Biochemist: What surface does this antibody Fv cover on its target, a DUF1652 domain-containing protein from Pseudomonas?

Target: MLSTLELRHLIESAFLPLSCECRIDPGGSLHAQIFEPVTGRVELLVTGIPASSLSGNLAITKLIGDIRHDLKATHERRGLQRIR

Starting Fv: VH: QVQLVQSGAEVKKPGASVKVSCKAFGYNFDYYLIHWVRQAPGQGLEWVGWILPLLDDTNYAQKFQGRVTMTRDTSISTAYMELSRLRSDDTAVYYCARVIPKYFRADIWGQGTMVTVSS VL: DIQMTQSPSSVSASVGDRVTIACRASESISNYLNWYQQRPGKAPQLLIYAASKLESGVPSRFSGSGSGTDFTLTINSLQPEDFATYYCQQYSRNSLTFGGGTKLEIK

A model of the two together, with the target as the first chain:
């Protein structure tokens, strides 16, 4: 079983070189803020993930993949918005 | 109790490859970064790269791109660094270290592996 | 890559002395800087992180300061175990860099 601390360390390692601050609220939901460490610009905010759903390496790997996909999509949208 | 134990010293000829192992004890290996750092005799520390074992994510210093490969076997909690096309200036002690990603704190270090490259 | 320049490259001092070691980054790294100690024949050990925060178990005679490009490590009242080489290391970019080291020798 993955401890709360280990889960947070893993999630916070997964998006380097971007920084990630990860917490689990009293209701058992995981929240992650992914940001550019030099500027502090928030790249993505992930909220409301039940920590109970992250009980194994497969579930955690899938979550990380989904967030990485969303980070890529956010970057692409920002590029389009710059044109305007 | 938390420790990293590295493989023994190696002597290699120029042009060969070397693979150094780093076995983790007392913590969940999959979930922490492993840095590789080297130190030539009488010289300073030089970052080689890192690996995140669960995801098999790697990041290599530009100097070593194309010559270094970092891998792991999560079933035995072991990280590996392989350096190819060795030259005499690759002679160094190679360290692995566990890294806590917040503040990049390399808090646990292996004992080092001396790699000597000589003709 | 960000170049990290340490000064001095070596210093001789006596037990009880106060020593200050400098580290300068080629561009701003905010406070993303760690200090490591390496005793002869040993692996490095983390002393200071985030420029000024003391790692658990490190004696309070060690302190770090600075932000941006200029950083210092200060050792108050040197002890025999403090004669070692000290390295700064930046982690503000994708590629990590160490300073060249400062060797602290017993006088």
């Amino acid at each position: 079983m993955l401890s709360t601390l280990e889960l947070r360390h893993l999630i916070e390692s997964a998006f380097l070189p971007l920084s990630c601050e990860c917490r689990i609220d009293p209701g058992g939901s995981l929240h992650a803020q992914i940001f550019e460490p030099v500027t502090g610009r928030v790249e993505l905010l992930v909220t409301g993930i039940p920590a109970s759903s992250l009980s194994g390496n497969l579930a955690i790997t899938k979550l990380i993949g989904d967030i990485r996909h969303d980070l890529k999509a956010t970057h692409e949208r920002r590029g389009l918005q710059r044109i305007r | 109790q938390v420790q990293l134990v590295q493989s023994g010293a190696e002597v290699k000829k120029p042009g060969a490859s070397v693979k150094v192992s780093c076995k983790a004890f007392g913590y969940n290996f999959d979930y922490y970064l492993i840095h590789w750092v080297r130190q030539a005799p009488g010289q300073g520390l030089e970052w080689v790269g890192w690996i995140l074992p669960l995801l098999d994510d790697t990041n290599y210093a530009q100097k070593f791109q194309g010559r270094v490969t970092m891998t792991r076997d999560t079933s035995i909690s072991t990280a590996y660094m392989e350096l190819s096309r060795l030259r005499s200036d690759d002679t160094a002690v190679y360290y692995c270290a566990r890294v806590i990603p917040k503040y990049f704190r390399a808090d646990i270090w292996g004992q080092g592996t001396m790699v000597t490259v000589s003709s | 890559d960000i170049q990290m320049t340490q000064s001095p490259s070596s210093v001789s001092a006596s037990v009880g002395d106060r020593v200050t070691i400098a580290c300068r980054a080629s561009e701003s790294i905010s406070n993303y800087l760690n200090w490591y100690q390496q005793r002869p024949g040993k692996a490095p050990q983390l002393l200071i992180y985030a420029a000024s925060k003391l790692e658990s178990g490190v004696p309070s005679r060690f302190s770090g300061s600075g932000s941006g490009t200029d950083f210092t490590l200060t050792i108050n009242s040197l002890q025999p175990e403090d004669f070692a080489t000290y390295y700064c290391q930046q982690y503000s970019r994708n590629s990590l860099t160490f300073g060249g080291g400062t060797k602290l020798e017993i006088k």

Structural biologist: Mostly two helical stretches and nearby loops, mixing hydrophobic and charged side chains. Every structure and binding outcome here is computed rather than measured. Numbering is sequential along each chain; binder residues carry VH or VL, and the rest are the target's.

Biochemist: Is predicted binding better after VH K102R, or not?

Structural biologist: Better, yes. The CDR-H3 lysine has no steady partner, whereas arginine forms a salt bridge with E12, rests against E21 and hydrogen-bonds to the C22 backbone. Its broad guanidinium probably gains enough to offset the nearby positive R8. VH I100 also picks up H9. This candidate becomes the current lead.

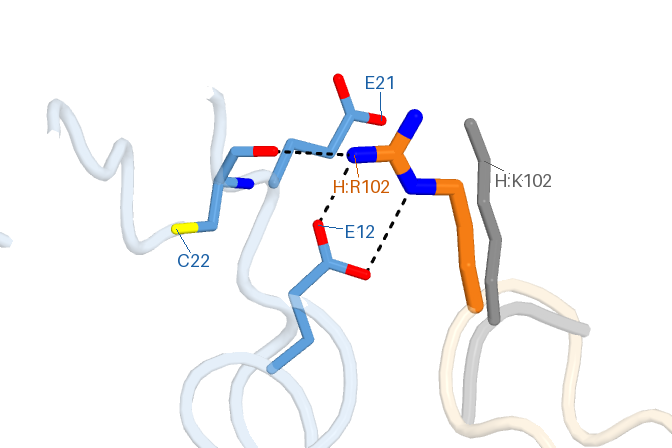
VH K102R beside target E12, E21 and C22, with the old side chain gray, the new orange and the target blue. Dashes in these pictures mark polar contacts in a single prediction; the discussion ignores those that don't recur across predictions.

Biochemist: Does VH L54G weaken predicted binding?

Structural biologist: Yes, greatly. This CDR-H2 leucine lies against L10 and N57. Glycine has no side chain to fill that space, which may be why no reliable pose emerges.

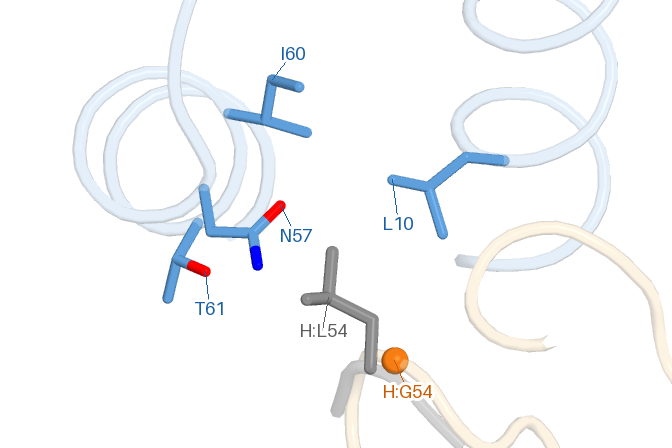
VH L54G near target L10 and N57.

Biochemist: True or false: with VH P101L, the Fv is expected to bind less well than the current lead.

Structural biologist: True, far less well. The CDR-H3 proline nestles against H9, E12 and S13, while the leucine candidate cannot be placed with confidence. The compact ring likely both fits the helix and shapes the loop.

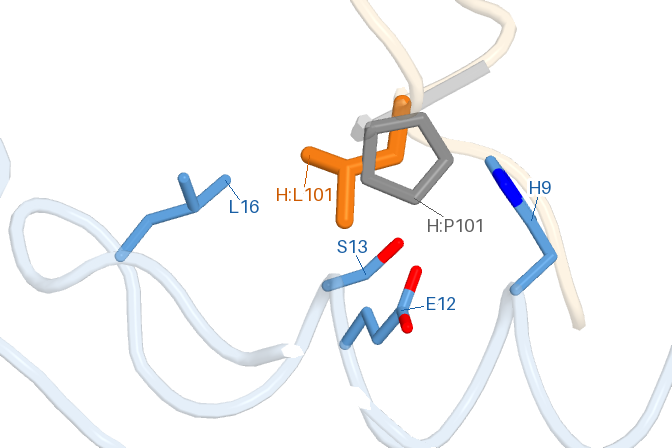
VH P101L with target H9, E12, S13 and L16.

Biochemist: Describe the predicted effect of VH N28Y.

Structural biologist: Decline, and a steep one. The CDR-H1 asparagine only grazes E6, yet with tyrosine the binding arrangement becomes uncertain. Perhaps the ring is too bulky here.

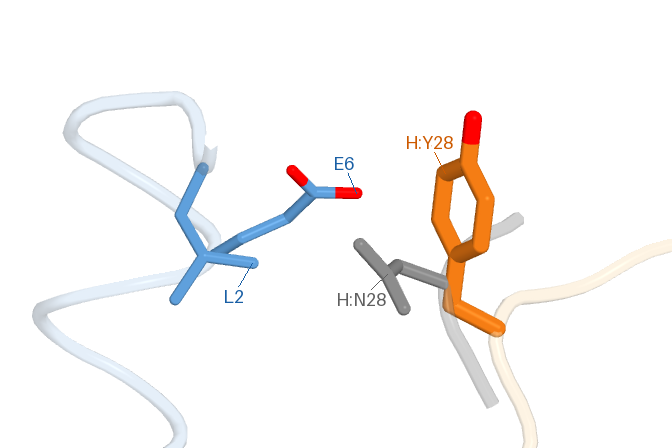
VH N28Y beside target L2 and E6.

Biochemist: Would swapping the current lead for VH L54Y improve our hit?

Structural biologist: No, it's predicted to be a lateral change. Tyrosine keeps L10 and N57, reaches I60 and hydrogen-bonds to N57, and VL S30 meets V38. But VH Y31 loses its N57 hydrogen bond and VH L55 loses T61, so the changes may cancel. Leucine stays.

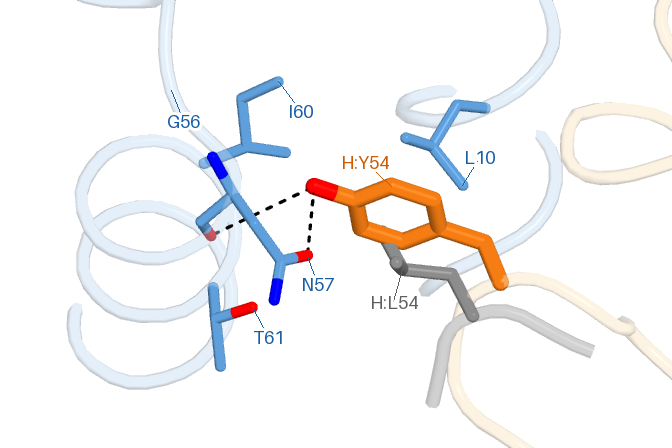
VH L54Y with target L10, N57 and I60.

Biochemist: Does the VH L55F candidate lose affinity?

Structural biologist: Yes, the predicted loss is large. This CDR-H2 leucine sits against T61 and I64; phenylalanine yields no trustworthy pose. Being hydrophobic apparently isn't enough, and shape matters too.

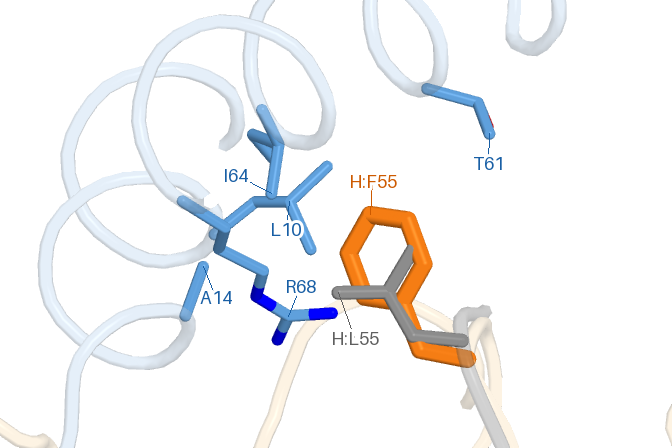
VH L55F near target T61, I64 and R68.

Biochemist: Is binding better after VH L55H?

Structural biologist: No, it's predicted to be far worse, again without a dependable pose. A flat, polar ring seems a poor substitute for branched leucine against T61 and I64.

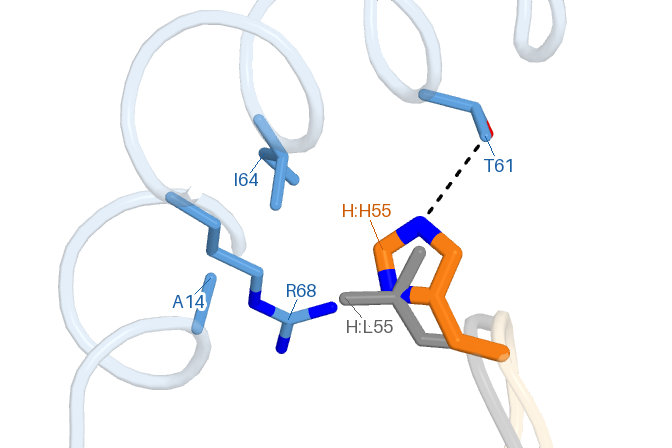
VH L55H beside target A14, T61 and I64.

Biochemist: Do VH I100V and VL Y32F together weaken modelled binding?

Structural biologist: Yes, they do. The shorter valine in CDR-H3 keeps only a faint touch on H9. In CDR-L1, phenylalanine still leans on P37 but lacks the hydroxyl that bonds to its backbone. Either loss could be responsible.

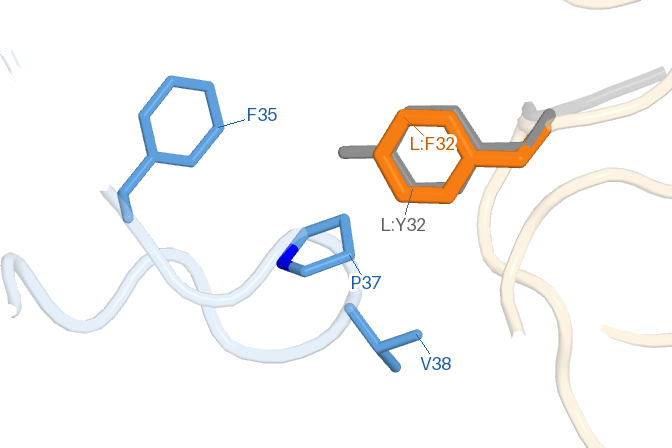
VL Y32F with target F35, P37 and V38.

Biochemist: True or false: VH Y31M with VH L55Q falls short of the current lead.

Structural biologist: True, predicted binding is far weaker. VH Y31 in CDR-H1 covers L2, E6, L10 and N57, hydrogen-bonding to the last, and VH L55 covers T61 and I64. This candidate gives up an aromatic ring and a hydrophobic side chain and has no convincing pose, but I can't apportion the blame.

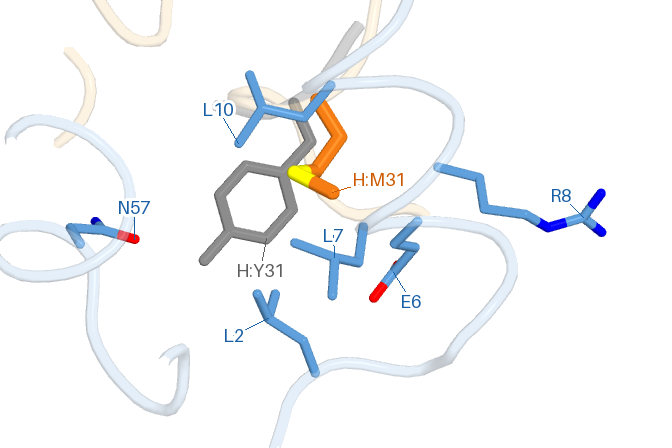
VH Y31M, laid onto the earlier pose, near target L2, E6, L10 and N57.

Biochemist: A verdict on the predicted effect of VH R102I?

Structural biologist: Decline, a large one. Isoleucine can supply neither arginine's salt bridge to E12 nor its hydrogen bond to C22, and the pose becomes unreliable. This acidic patch appears to prefer a long, positive side chain.

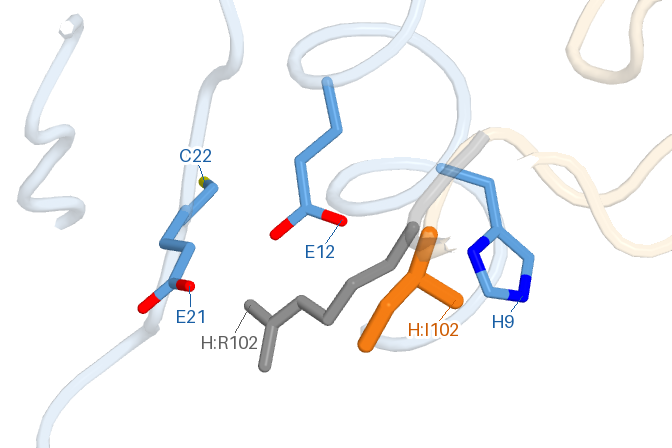
VH R102I, laid onto the earlier pose, near target E12, E21 and C22.

Biochemist: Would switching to VH N28T improve our hit?

Structural biologist: No, predicted binding is about level. Threonine turns a glancing contact with E6 into a hydrogen bond, which alone seems to buy little. The current lead stands.

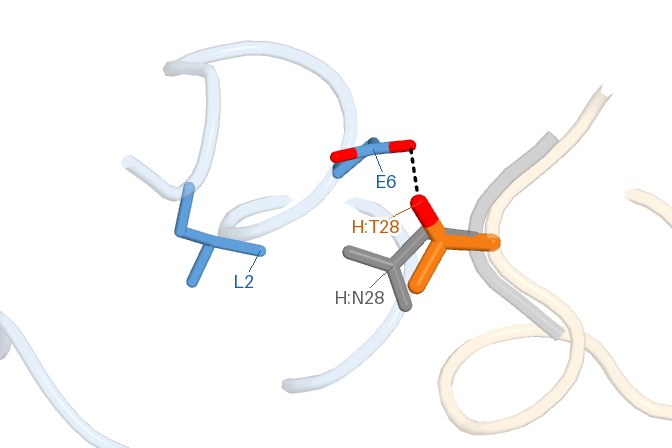
VH N28T with target L2 and E6.

Biochemist: Does VL N94G lose affinity?

Structural biologist: No, it gains predicted affinity and becomes the current lead. The CDR-L3 asparagine rests on P17, which glycine scarcely reaches, so the contacts don't explain the gain.

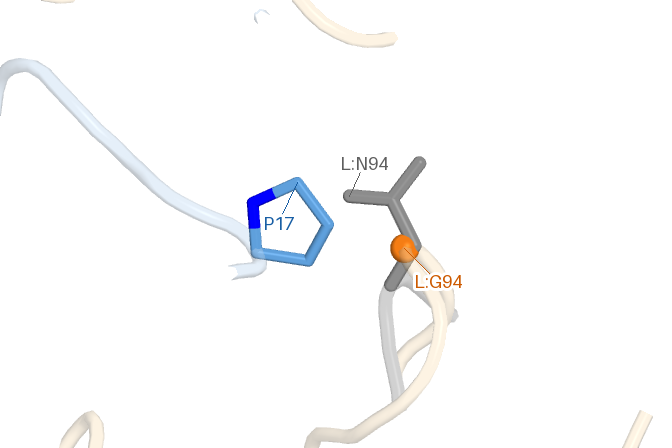
VL N94G beside target P17.

Biochemist: Is predicted binding better after VH L33H, or not?

Structural biologist: Not better; essentially unchanged. Histidine in CDR-H1 keeps leucine's contacts with S13 and L16 and adds a hydrogen bond to the S13 backbone. VH L52 gains A14 while VH W50 loses L16. It looks like an even trade, and leucine stays.

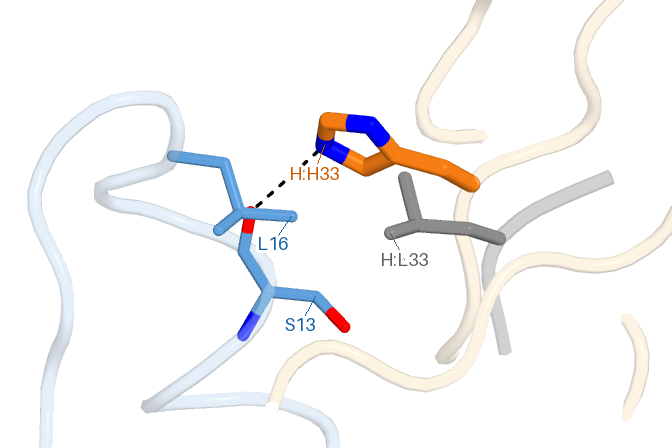
VH L33H near target S13 and L16.

Biochemist: Does VH P101N weaken computed binding?

Structural biologist: Yes, severely. Asparagine merely brushes H9 and E12 and lets go of S13, and VH L55 loses T61. A new salt bridge from VH R102 to E21 apparently can't replace proline's close fit.

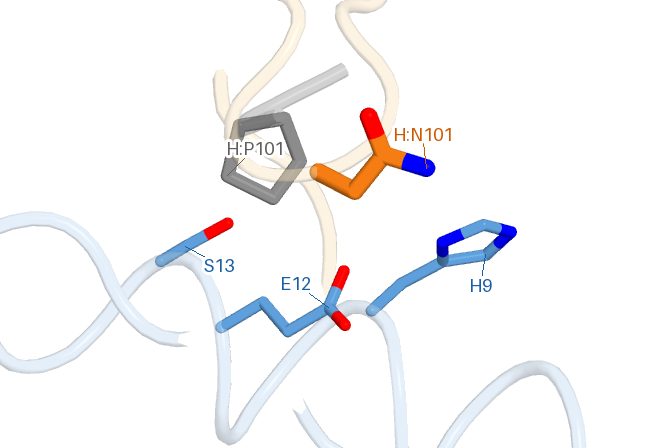
VH P101N with target H9, E12 and S13.

Biochemist: True or false: VH I100Y with VH R102K is expected to bind less well than the current lead.

Structural biologist: True. Tyrosine lies against H9 as isoleucine does, but lysine only skims E12 and E21, losing the salt bridge. I suspect the lysine, given the earlier single mutation there, though tyrosine's effect isn't isolated.

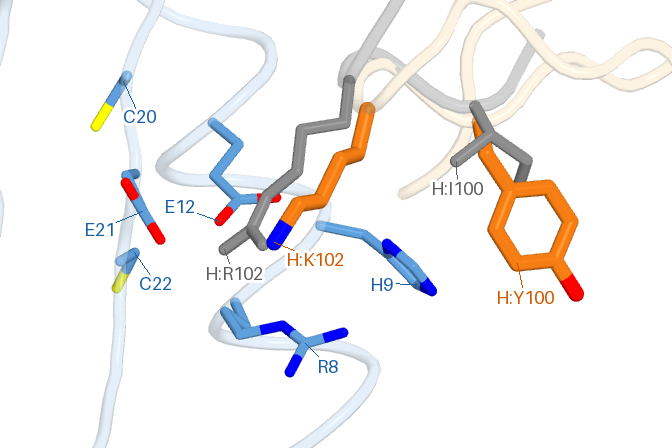
VH I100Y and VH R102K near target H9, E12 and E21.

Biochemist: What is predicted for VH N28G with VH A106L?

Structural biologist: Improvement, and a large one. Glycine's backbone hydrogen-bonds to E6, which asparagine hardly reaches. VH 106, in CDR-H3, has no steady target contact as either residue, so any effect there is probably indirect. VH R102 adds packing against E12, and VH W50 loses L16. Neither mutation can take sole credit; both join the current lead.

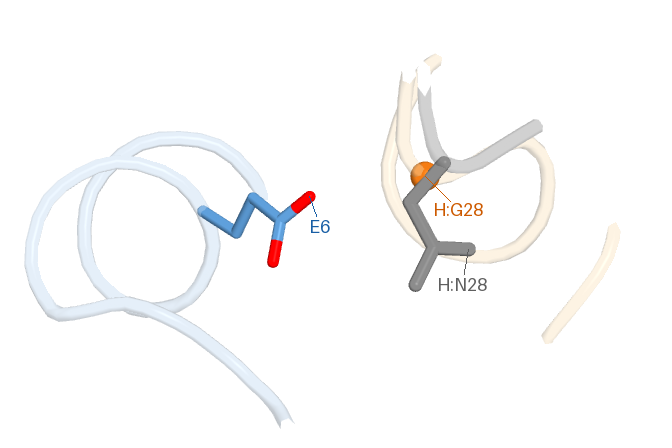
VH N28G beside target E6.

Biochemist: Would moving to VH P101G improve our hit?

Structural biologist: No, it's a major predicted setback. Proline's packing across H9, E12 and S13 gives way to a backbone hydrogen bond to H9. VH Y32 loses its own bond to H9, and VL Y91 loses P17. Gains from VH Y31 to N57, VH W50 to L16 and VH R102 to E21 don't compensate, perhaps because glycine loosens the loop.

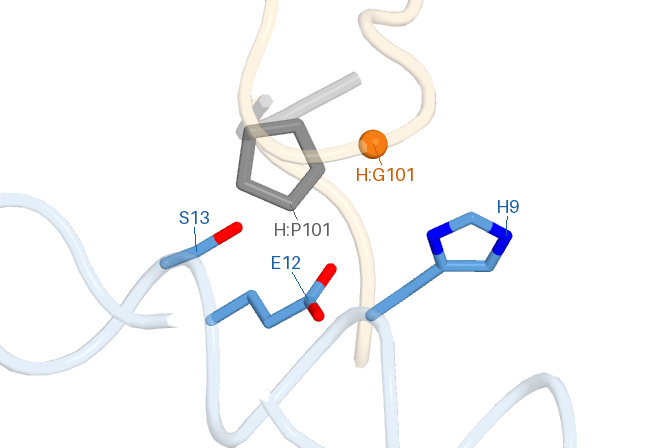
VH P101G near target H9, E12 and S13.

Biochemist: Does VL Y91T lose affinity?

Structural biologist: No, predicted affinity is roughly preserved. The CDR-L3 tyrosine lies over L16 and P17, while threonine makes no lasting contact, suggesting that this packing is dispensable. With nothing gained, tyrosine stays.

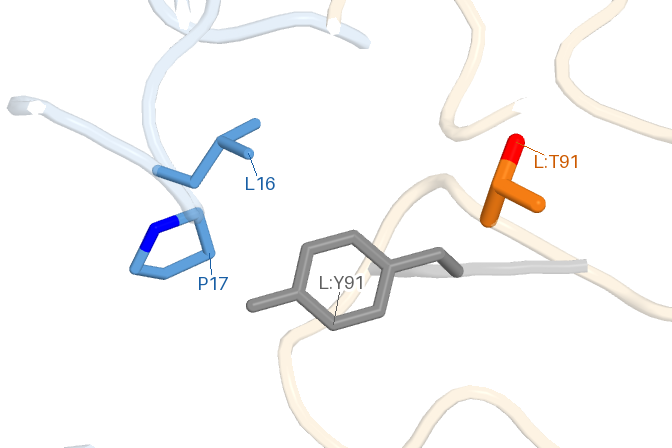
VL Y91T with target L16 and P17.

Biochemist: Which design comes out best overall?

Structural biologist: The one carrying VH N28G, VH K102R, VH A106L and VL N94G. It is predicted to bind far better than the start, with a confidently modelled interface.

Final Fv: VH: QVQLVQSGAEVKKPGASVKVSCKAFGYGFDYYLIHWVRQAPGQGLEWVGWILPLLDDTNYAQKFQGRVTMTRDTSISTAYMELSRLRSDDTAVYYCARVIPRYFRLDIWGQGTMVTVSS VL: DIQMTQSPSSVSASVGDRVTIACRASESISNYLNWYQQRPGKAPQLLIYAASKLESGVPSRFSGSGSGTDFTLTINSLQPEDFATYYCQQYSRGSLTFGGGTKLEIK

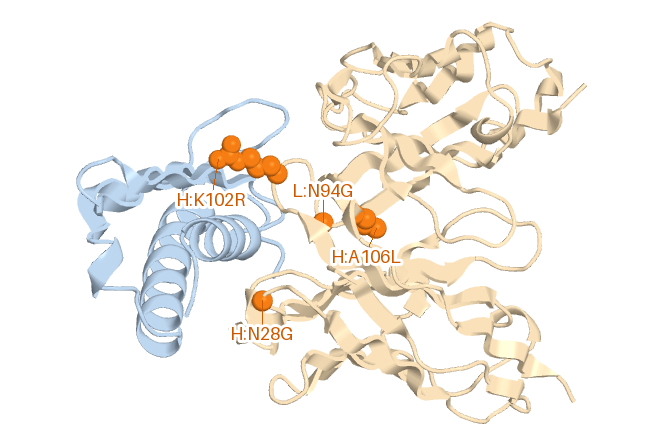
The final complex, target pale blue and binder pale orange, with side chains that differ from the start as orange spheres.

Biochemist: So what does this target want from a binder?

Structural biologist: The predictions favor a close fit from VH against the helices: proline at VH 101 over H9, E12 and S13, arginine at VH 102 for E12 and E21, and leucine at VH 55 against T61 and I64. VH 54 seems to need bulk over L10, from leucine or tyrosine. VH Y31 on L10, VH F104 on L16 and the salt bridge from VH D57 to R68 persist, though no candidate isolates their worth.

They also favor glycine at VL 94, and glycine at VH 28 paired with leucine at VH 106. VH 33 tolerates histidine, and VL 91 threonine. They argue against replacing that proline or arginine, stripping VH 54 to glycine, or putting an aromatic ring at VH 28 or VH 55. And an added hydrogen bond alone is no promise of better predicted binding.